Designing a minibinder against GTPase Der

The binder covers a surface of GTPase Der, from Candidatus Lokiarchaeota, where strands meet short helices and loops. Aromatic and aliphatic side chains lie there among charged and polar ones.

Target sequence: MAENEFASDFIFKICVIGDGATGKTSLIKRFTQGSFNKDYIKTLGAQFSKFEKIMEIDGKAIRARLFFWDIAGQSEFRFMRPTFYNGAKATIVVFDLTRKETYDNIRTWIDDITQYCGKLPTVCFANKSDLINEAEFDDSDIKNLSKELEFMEYYLTSAKTGKHVQDAFNAIIDILVKKALAEG

Starting binder, 72 residues: EERFLGFTLKEVVENPEKFVEKIKKEFGGSKDKEERRQMADLIMIVRLFAMFKKGEVNEDESKKIQKEELKK

The two are predicted to dock like this:
Amino acid sequence: MAENEFASDFIFKICVIGDGATGKTSLIKRFTQGSFNKDYIKTLGAQFSKFEKIMEIDGKAIRARLFFWDIAGQSEFRFMRPTFYNGAKATIVVFDLTRKETYDNIRTWIDDITQYCGKLPTVCFANKSDLINEAEFDDSDIKNLSKELEFMEYYLTSAKTGKHVQDAFNAIIDILVKKALAEG
Amino acid sequence: EERFLGFTLKEVVENPEKFVEKIKKEFGGSKDKEERRQMADLIMIVRLFAMFKKGEVNEDESKKIQKEELKK
């Protein structure tokens, strides 16, 4: 599209981090409706996904072009992470509500990207909410961790049902766009 | 068997430059500096991974290569 079609045209790299099998890829696919043809390096330690969001703010058309770098959880690719993280504007950290170790590893993932990128706007996805009894879910641990690690928000998500997926992704995107508009 | 731009993972490792060429065709020519930066990073990942899988570099050598390229 021509640049003159949009009042602003932003590009954001967003790193999606967390242990394997937490549903990172499925969450991105659910949000982007499976625009797969651009997944180049899924088994090489990361997956690259491109998505475009058009929004209107104060009567002006804004385009946000989003690059999701879905970082593999396997330790064999840890040495390539500086490149995977390079230029990230935000972090989405994902854990699996049914697997405590994926929650326990959140600090390790955040420390890892912070080492290379510094403190970034971060949202936490507590995924696979379709597999728990939400009426009995005690979120005090994730609330405390979110305060400690200064997450902007956390969401109980399900890639299977789509619950909160749009809300969760749009929250970080909206904040990035608002921040970018304020700076320019 | 999963394919990326018509390549299996084994084919990417055996001839990464053919895969890089296809990436450039699909995503090359951006006028935006940040998009070009992300493409360069993607290309570097492909090359480093192939070199590592072939035993042409070890982890320390890969970290050094990344450090030098990310300064650009």
């Amino acid at each position: 599209m021509a640049e003159n079609e949009f009042a602003s045209d932003f590009i954001f790299k967003i790193c999606v981090i967390g242990d394997g099998a937490t549903g990172k890829t499925s969450l991105i696919k659910r949000f982007t409706q499976g625009s797969f043809n651009k997944d180049y390096i899924k088994t090489l330690g990361a997956q690259f996904s491109k998505f475009e969001k058009i929004m209107e703010i104060d009567g002006k058309a804004i385009r946000a072009r989003l690059f999701f770098w879905d970082i593999a959880g396997q330790s064999e690719f840890r040495f390539m992470r500086p490149t995977f993280y390079n230029g990230a504007k935000a972090t989405i950290v994902v854990f699996d509500l049914t697997r405590k170790e994926t929650y326990d590893n959140i600090r390790t993932w955040i420390d890892d990207i912070t080492q290379y990128c510094g403190k970034l706007p971060t949202v936490c996805f507590a995924n696979k909410s379709d597999l728990i009894n939400e009426a009995e879910f005690d979120d005090s641990d994730i609330k405390n961790l979110s305060k400690e690690l200064e997450f902007m928000e956390y969401y109980l998500t399900s890639a299977k049902t789509g619950k909160h997926v749009q809300d969760a992704f749009n929250a970080i995107i909206d904040i990035l766009v608002k921040k970018a508009l304020a700076e320019g | 068997e999963e394919r990326f731009l018509g390549f299996t993972l084994k084919e990417v490792v055996e001839n990464p430059e053919k895969f890089v060429e296809k990436i450039k065709k699909e995503f090359g020519g951006s006028k935006d500096k940040e998009e070009r930066r992300q493409m360069a990073d993607l290309i570097m990942i492909v090359r480093l991974f192939a070199m590592f899988k072939k035993g042409e570099v070890n982890e320390d050598e890969s970290k050094k290569i990344q450090k030098e390229e990310l300064k650009k």

All structures and binding changes here come from computation, and none has been checked by measurement. Each step mutates the working design, meaning the best binder so far, and its mutations carry forward only if predicted affinity rises.

1. What follows from mutating phenylalanine 27 to arginine and leucine 70 to isoleucine? Result: Predicted affinity holds about level, so neither is kept. Binder position 27 trades packing against the target's Tyr40 for a salt bridge to Asp39. Binder Ile70 still meets target Pro82 and Asn86 but loses Thr83. The gains and losses may cancel.

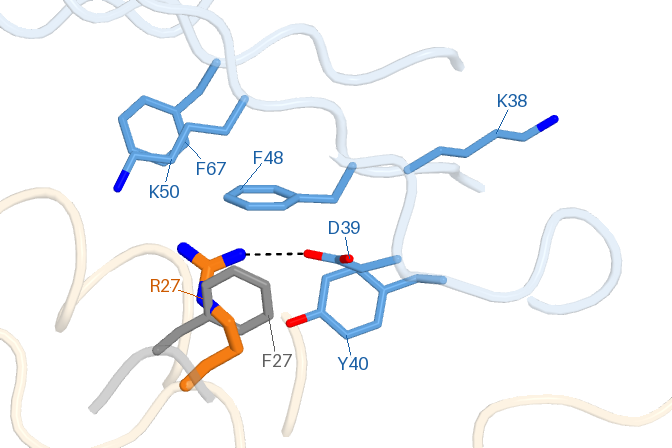
Phenylalanine 27 to arginine near target Asp39 and Tyr40, with the old side chain gray, the new one orange and target residues blue. These views use one predicted model apiece and draw its polar contacts as dashes; the text goes by what most predictions agree on, which may be fewer bonds.

2. How does glutamine 66 to phenylalanine fare? Result: Predicted affinity falls. Gln66, on the binder's fourth helix, hydrogen-bonds to the target's Phe79 backbone and to Thr83, and rests against Met80. The ring keeps only a packing contact with target Thr83. It has no polar groups, so the lost hydrogen bonds are the likely cost.

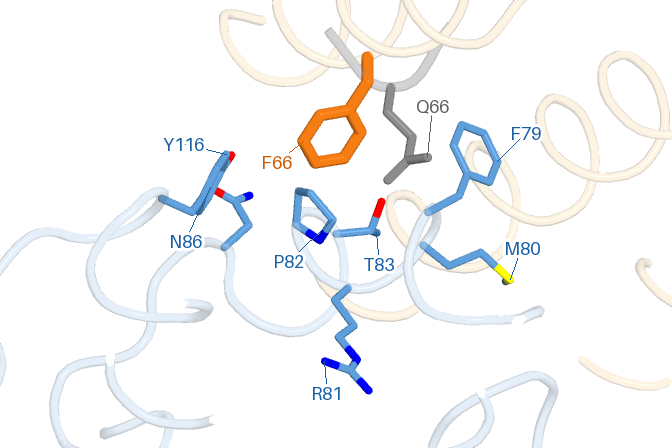
Glutamine 66 to phenylalanine, with target Phe79, Met80 and Thr83.

3. What does phenylalanine 49 to alanine do? Result: Predicted affinity rises, and Ala49 joins the working design. This third-helix position gives up the target's Met80 but still touches Leu44 and Phe77. Nearby, binder Ile45 gains target Leu44, and binder Phe52 gains target Phe77. Removing the ring may let the helix settle more snugly into this hydrophobic patch.

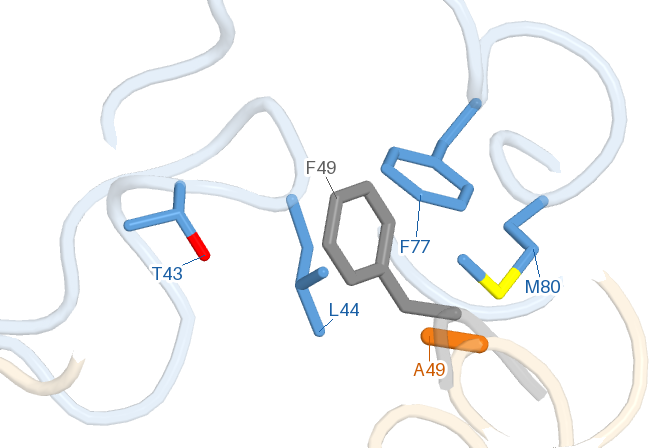
Phenylalanine 49 to alanine, with target Leu44, Phe77 and Met80.

4. What about leucine 9 to alanine with glutamine 38 to aspartate? Result: Predicted affinity falls sharply. The binder shifts, and its position 9 contacts target Thr43 in place of Phe77. Binder position 38 keeps target Phe67 but loses Lys13 and the hydrogen bond to Trp69, which also parts from binder Leu42. A charge may be unwelcome among these rings, though either mutation could be responsible.

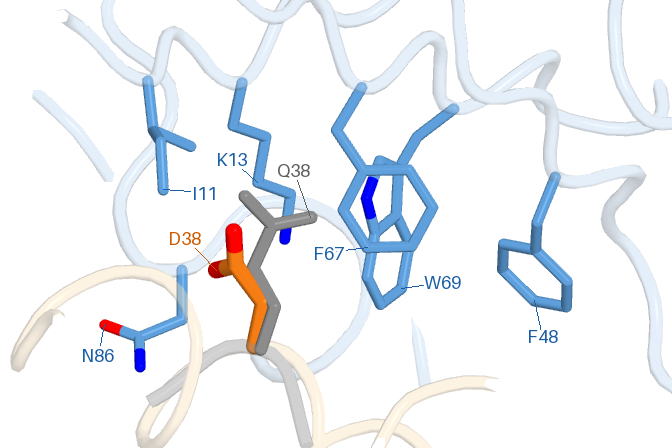
Glutamine 38 to aspartate, with target Lys13, Phe67 and Trp69.

5. How does the design respond to aspartate 41 to asparagine? Result: Predicted affinity is essentially unchanged, and Asp41 stays in the binder's third helix. The similarly sized amide preserves the packing with target Thr83 and the hydrogen bond to Asn86, which may be enough here. Binder Gln38 also gains a hydrogen bond to target Lys13.

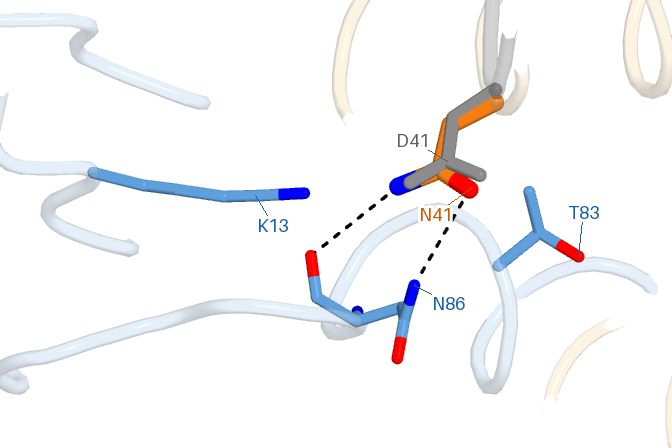
Aspartate 41 to asparagine, with target Lys13, Thr83 and Asn86.

6. What if aspartate 41 to asparagine comes with glutamine 66 to glutamate? Result: The pair lowers predicted affinity. Binder position 41 loses its hydrogen bond to target Asn86. Binder Glu66 bonds to target Thr83 but not to the Phe79 backbone. Since Asn41 alone is neutral in this same design, suspicion rests on Glu66 or the combination. Unlike glutamine, a charged glutamate side chain cannot donate a hydrogen bond.

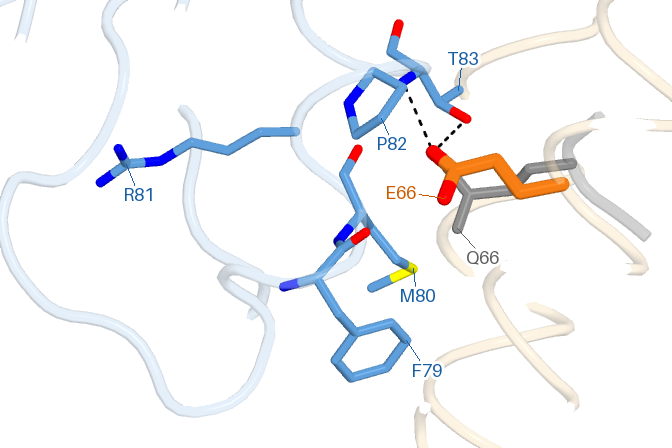
Glutamine 66 to glutamate, with target Phe79, Pro82 and Thr83.

7. What comes of glutamine 38 to asparagine with lysine 63 to leucine? Result: Predicted affinity rises, and both enter the working design. The binder's shorter Asn38 lets go of target Lys13 while retaining Phe67 and the hydrogen bond to Trp69. Binder Lys63 only grazes target Phe79, whereas leucine sits against target Pro82. That nonpolar contact plausibly helps, but the two effects cannot be separated.

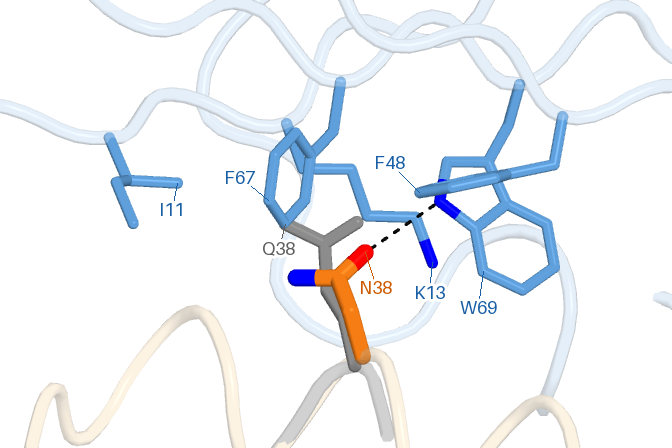
Glutamine 38 to asparagine, with target Lys13, Phe67 and Trp69.

8. What does aspartate 41 to asparagine do in this working design? Result: This time predicted affinity falls. Both side chains touch target Thr83 and hydrogen-bond to Asn86, so these contacts do not explain it. Perhaps the bond from binder Gln38 to target Lys13 compensates for the lost charge in step 5, an option that Asn38 lacks. A mutation's effect can depend on the rest of the design.

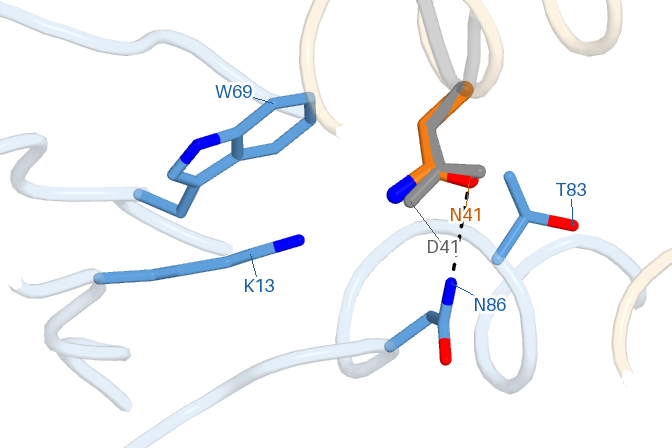
Aspartate 41 to asparagine, with target Lys13, Trp69 and Asn86.

9. How do aspartate 41 to alanine and serine 62 to leucine fare together? Result: There is a large fall in predicted affinity. Binder Ala41 touches target Trp69 but gives up Thr83 and the hydrogen bond to Asn86. Binder Ser62 lies against target Phe79, while the larger leucine only brushes that ring and target Met80. The missing polar group, a poorly fitting leucine or both could be the cause.

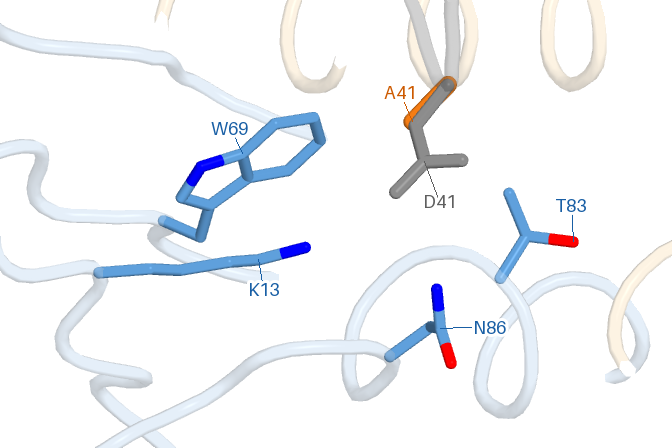
Aspartate 41 to alanine, with target Trp69, Thr83 and Asn86.

10. What follows from phenylalanine 4 to leucine and methionine 44 to leucine? Result: Predicted affinity rises, so both carry forward. Binder loop position 4 skims target Asp39 as before, and now Tyr40, while binder position 44 loosens its contact with target Thr83. The benefit may be indirect: binder Leu48 now reaches target Met80, and binder Glu26 and Asp32 form salt bridges with target Lys38 and Arg65, respectively. Neither mutation can claim it alone.

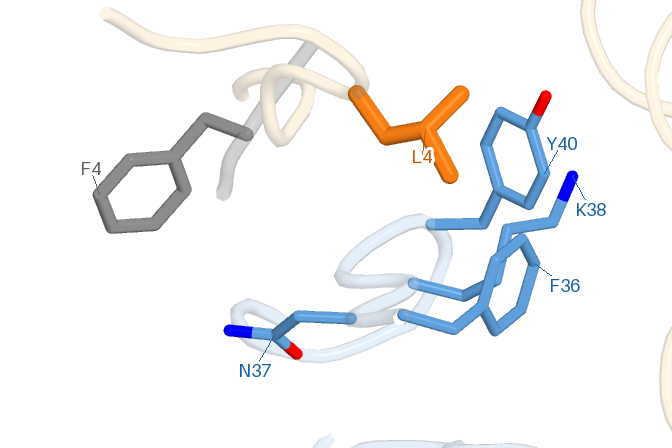
Phenylalanine 4 to leucine near target Lys38 and Tyr40, with the old binder laid onto the new pose.

11. What does leucine 63 to tyrosine do? Result: Predicted affinity falls. Either side chain on the binder's fourth helix meets target Pro82, so the contacts offer no clear reason. The site may suit a compact aliphatic group better than a bulky ring with a hydroxyl.

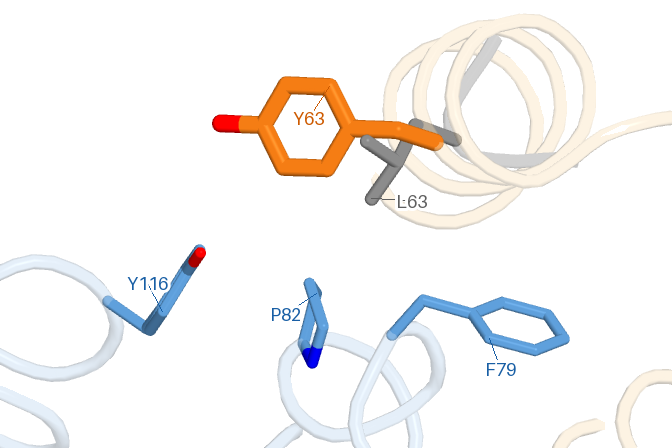
Leucine 63 to tyrosine, with target Phe79, Pro82 and Tyr116.

12. What about glycine 6 to tyrosine? Result: Predicted affinity hardly moves, and glycine stays. This binder loop position has no lasting contact beforehand, and tyrosine only grazes target Asp39, probably too lightly to matter.

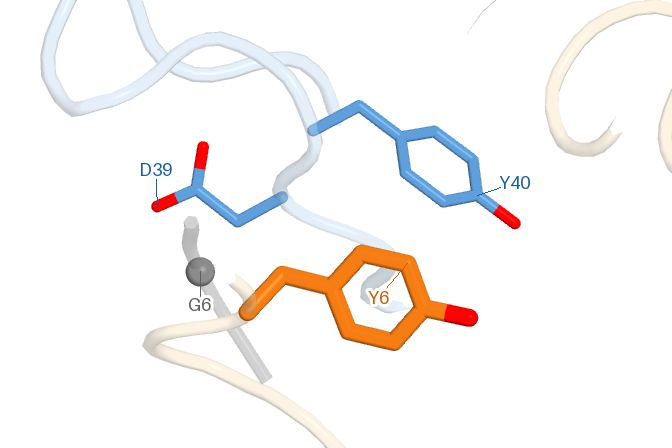
Glycine 6 to tyrosine, with target Asp39 and Tyr40.

13. What comes of isoleucine 23 to alanine with glutamate 59 to lysine? Result: Together they bring a fall in predicted affinity. Binder position 23 loses its faint touch on target Tyr40, while binder position 59 stays against target Phe79 despite the reversed charge. The binder's N-terminus gains contacts, but salt bridges to target Lys38 and Lys50 are lost. Trimming the second helix's isoleucine may disturb the fit, though the lysine could also contribute.

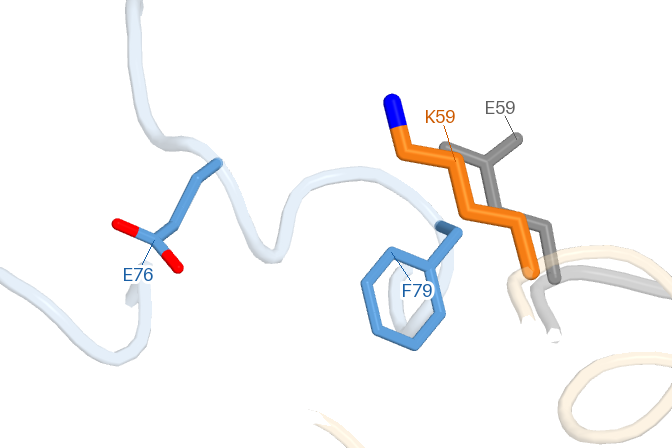
Glutamate 59 to lysine, with target Glu76 and Phe79.

14. How does leucine 70 to serine fare? Result: Predicted affinity stays about the same, and leucine is retained. Binder Leu70 covers target Pro82, Thr83 and Asn86, whereas serine scarcely reaches the last of these. Packing so near the chain's end may add little, or binder Gln66 may compensate through its new packing against target Thr83.

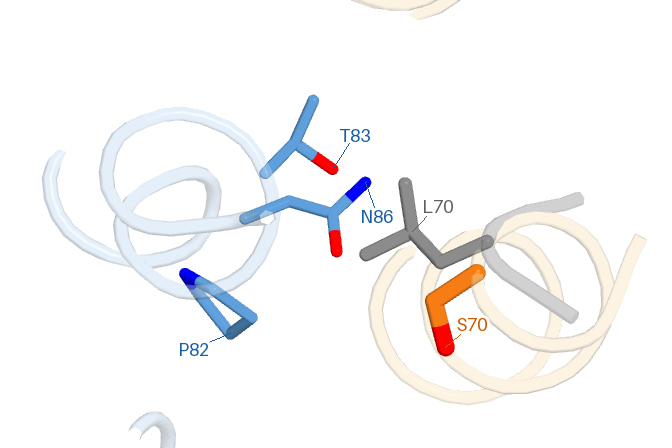
Leucine 70 to serine, with target Pro82, Thr83 and Asn86.

15. What follows from leucine 4 to isoleucine and glutamine 66 to methionine? Result: Predicted affinity falls steeply. Binder Ile4 meets target Tyr40 more firmly than leucine does. Binder Met66 lies against target Phe79, Met80, Pro82 and Thr83 but makes none of glutamine's hydrogen bonds. As in step 2, packing seems a poor substitute for them, although Ile4 may share the blame.

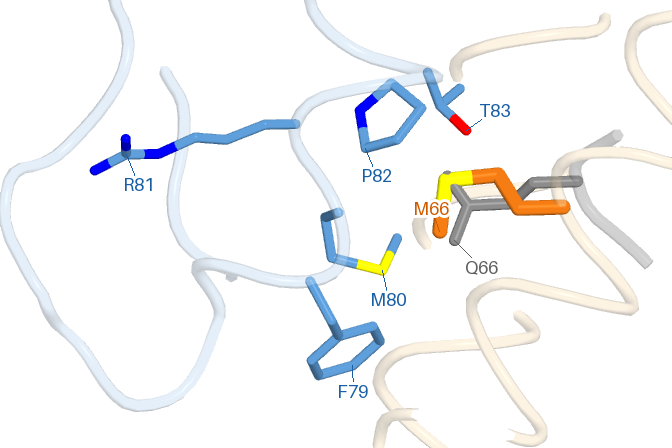
Glutamine 66 to methionine, with target Phe79, Met80, Pro82 and Thr83.

16. What does phenylalanine 52 to valine do? Result: Predicted affinity falls, and phenylalanine stays. On the binder's third helix, the ring spans target Phe77 and Phe79, while valine reaches only the latter. Valine is hydrophobic too, but apparently too short to bridge the pair.

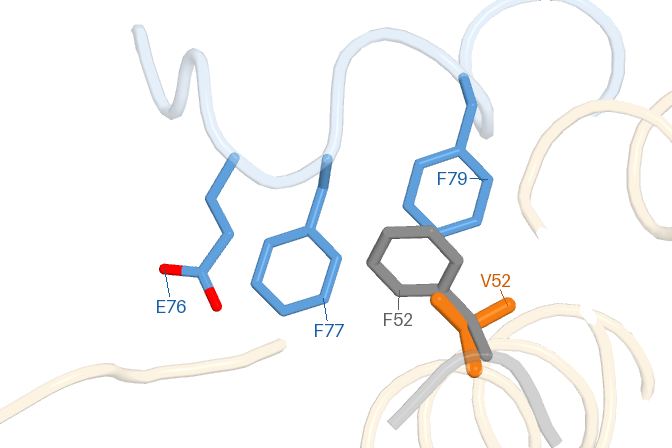
Phenylalanine 52 to valine, with target Glu76, Phe77 and Phe79.

The best design is the one from step 10, with predicted affinity far above the start and a confidently modelled interface. Its new residues are Leu4, Asn38, Leu44, Ala49 and Leu63.

Final binder: EERLLGFTLKEVVENPEKFVEKIKKEFGGSKDKEERRNMADLILIVRLAAMFKKGEVNEDESLKIQKEELKK

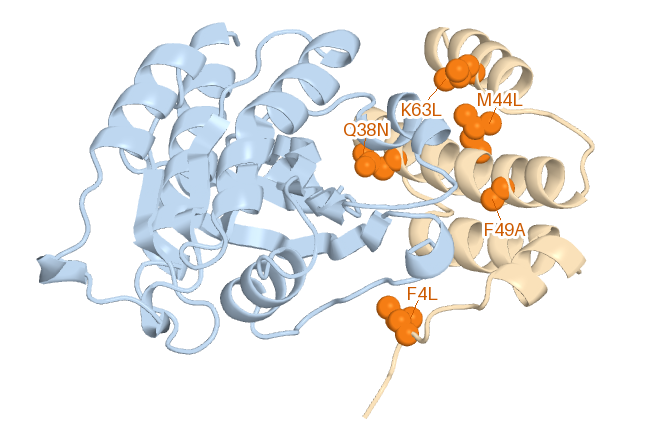
The final complex, with the target pale blue, the binder pale orange and side chains that differ from the start as orange spheres.

The predictions favor a binder whose third helix lays nonpolar side chains over the target's hydrophobic surface. Binder Leu42 and Ile45, never varied here, both cover target Ile41 and Trp69. Size should match the site: alanine is preferred to phenylalanine at binder position 49, but phenylalanine to valine at 52. On the fourth helix, leucine at 63 suits target Pro82 better than tyrosine does.

They also favor three polar anchors on the binder: an amide at 38 for target Trp69, aspartate at 41 for target Asn86, and glutamine at 66 for target Thr83 and the Phe79 backbone. Around these, the binder's acidic Glu26, Asp32 and Glu35 are modelled pairing with the target's basic patch of Lys38, Lys50 and Arg65.

The main thing to avoid is replacing those anchors, especially binder Gln66: every variant there loses the bond to the target's Phe79 backbone and belongs to a design of lower predicted affinity. Aspartate at binder position 38 and alanine at 41 are also suspect, though each appears only with a second mutation. Binder positions 6 and 70 tolerate the substitutions tried, without predicted gain.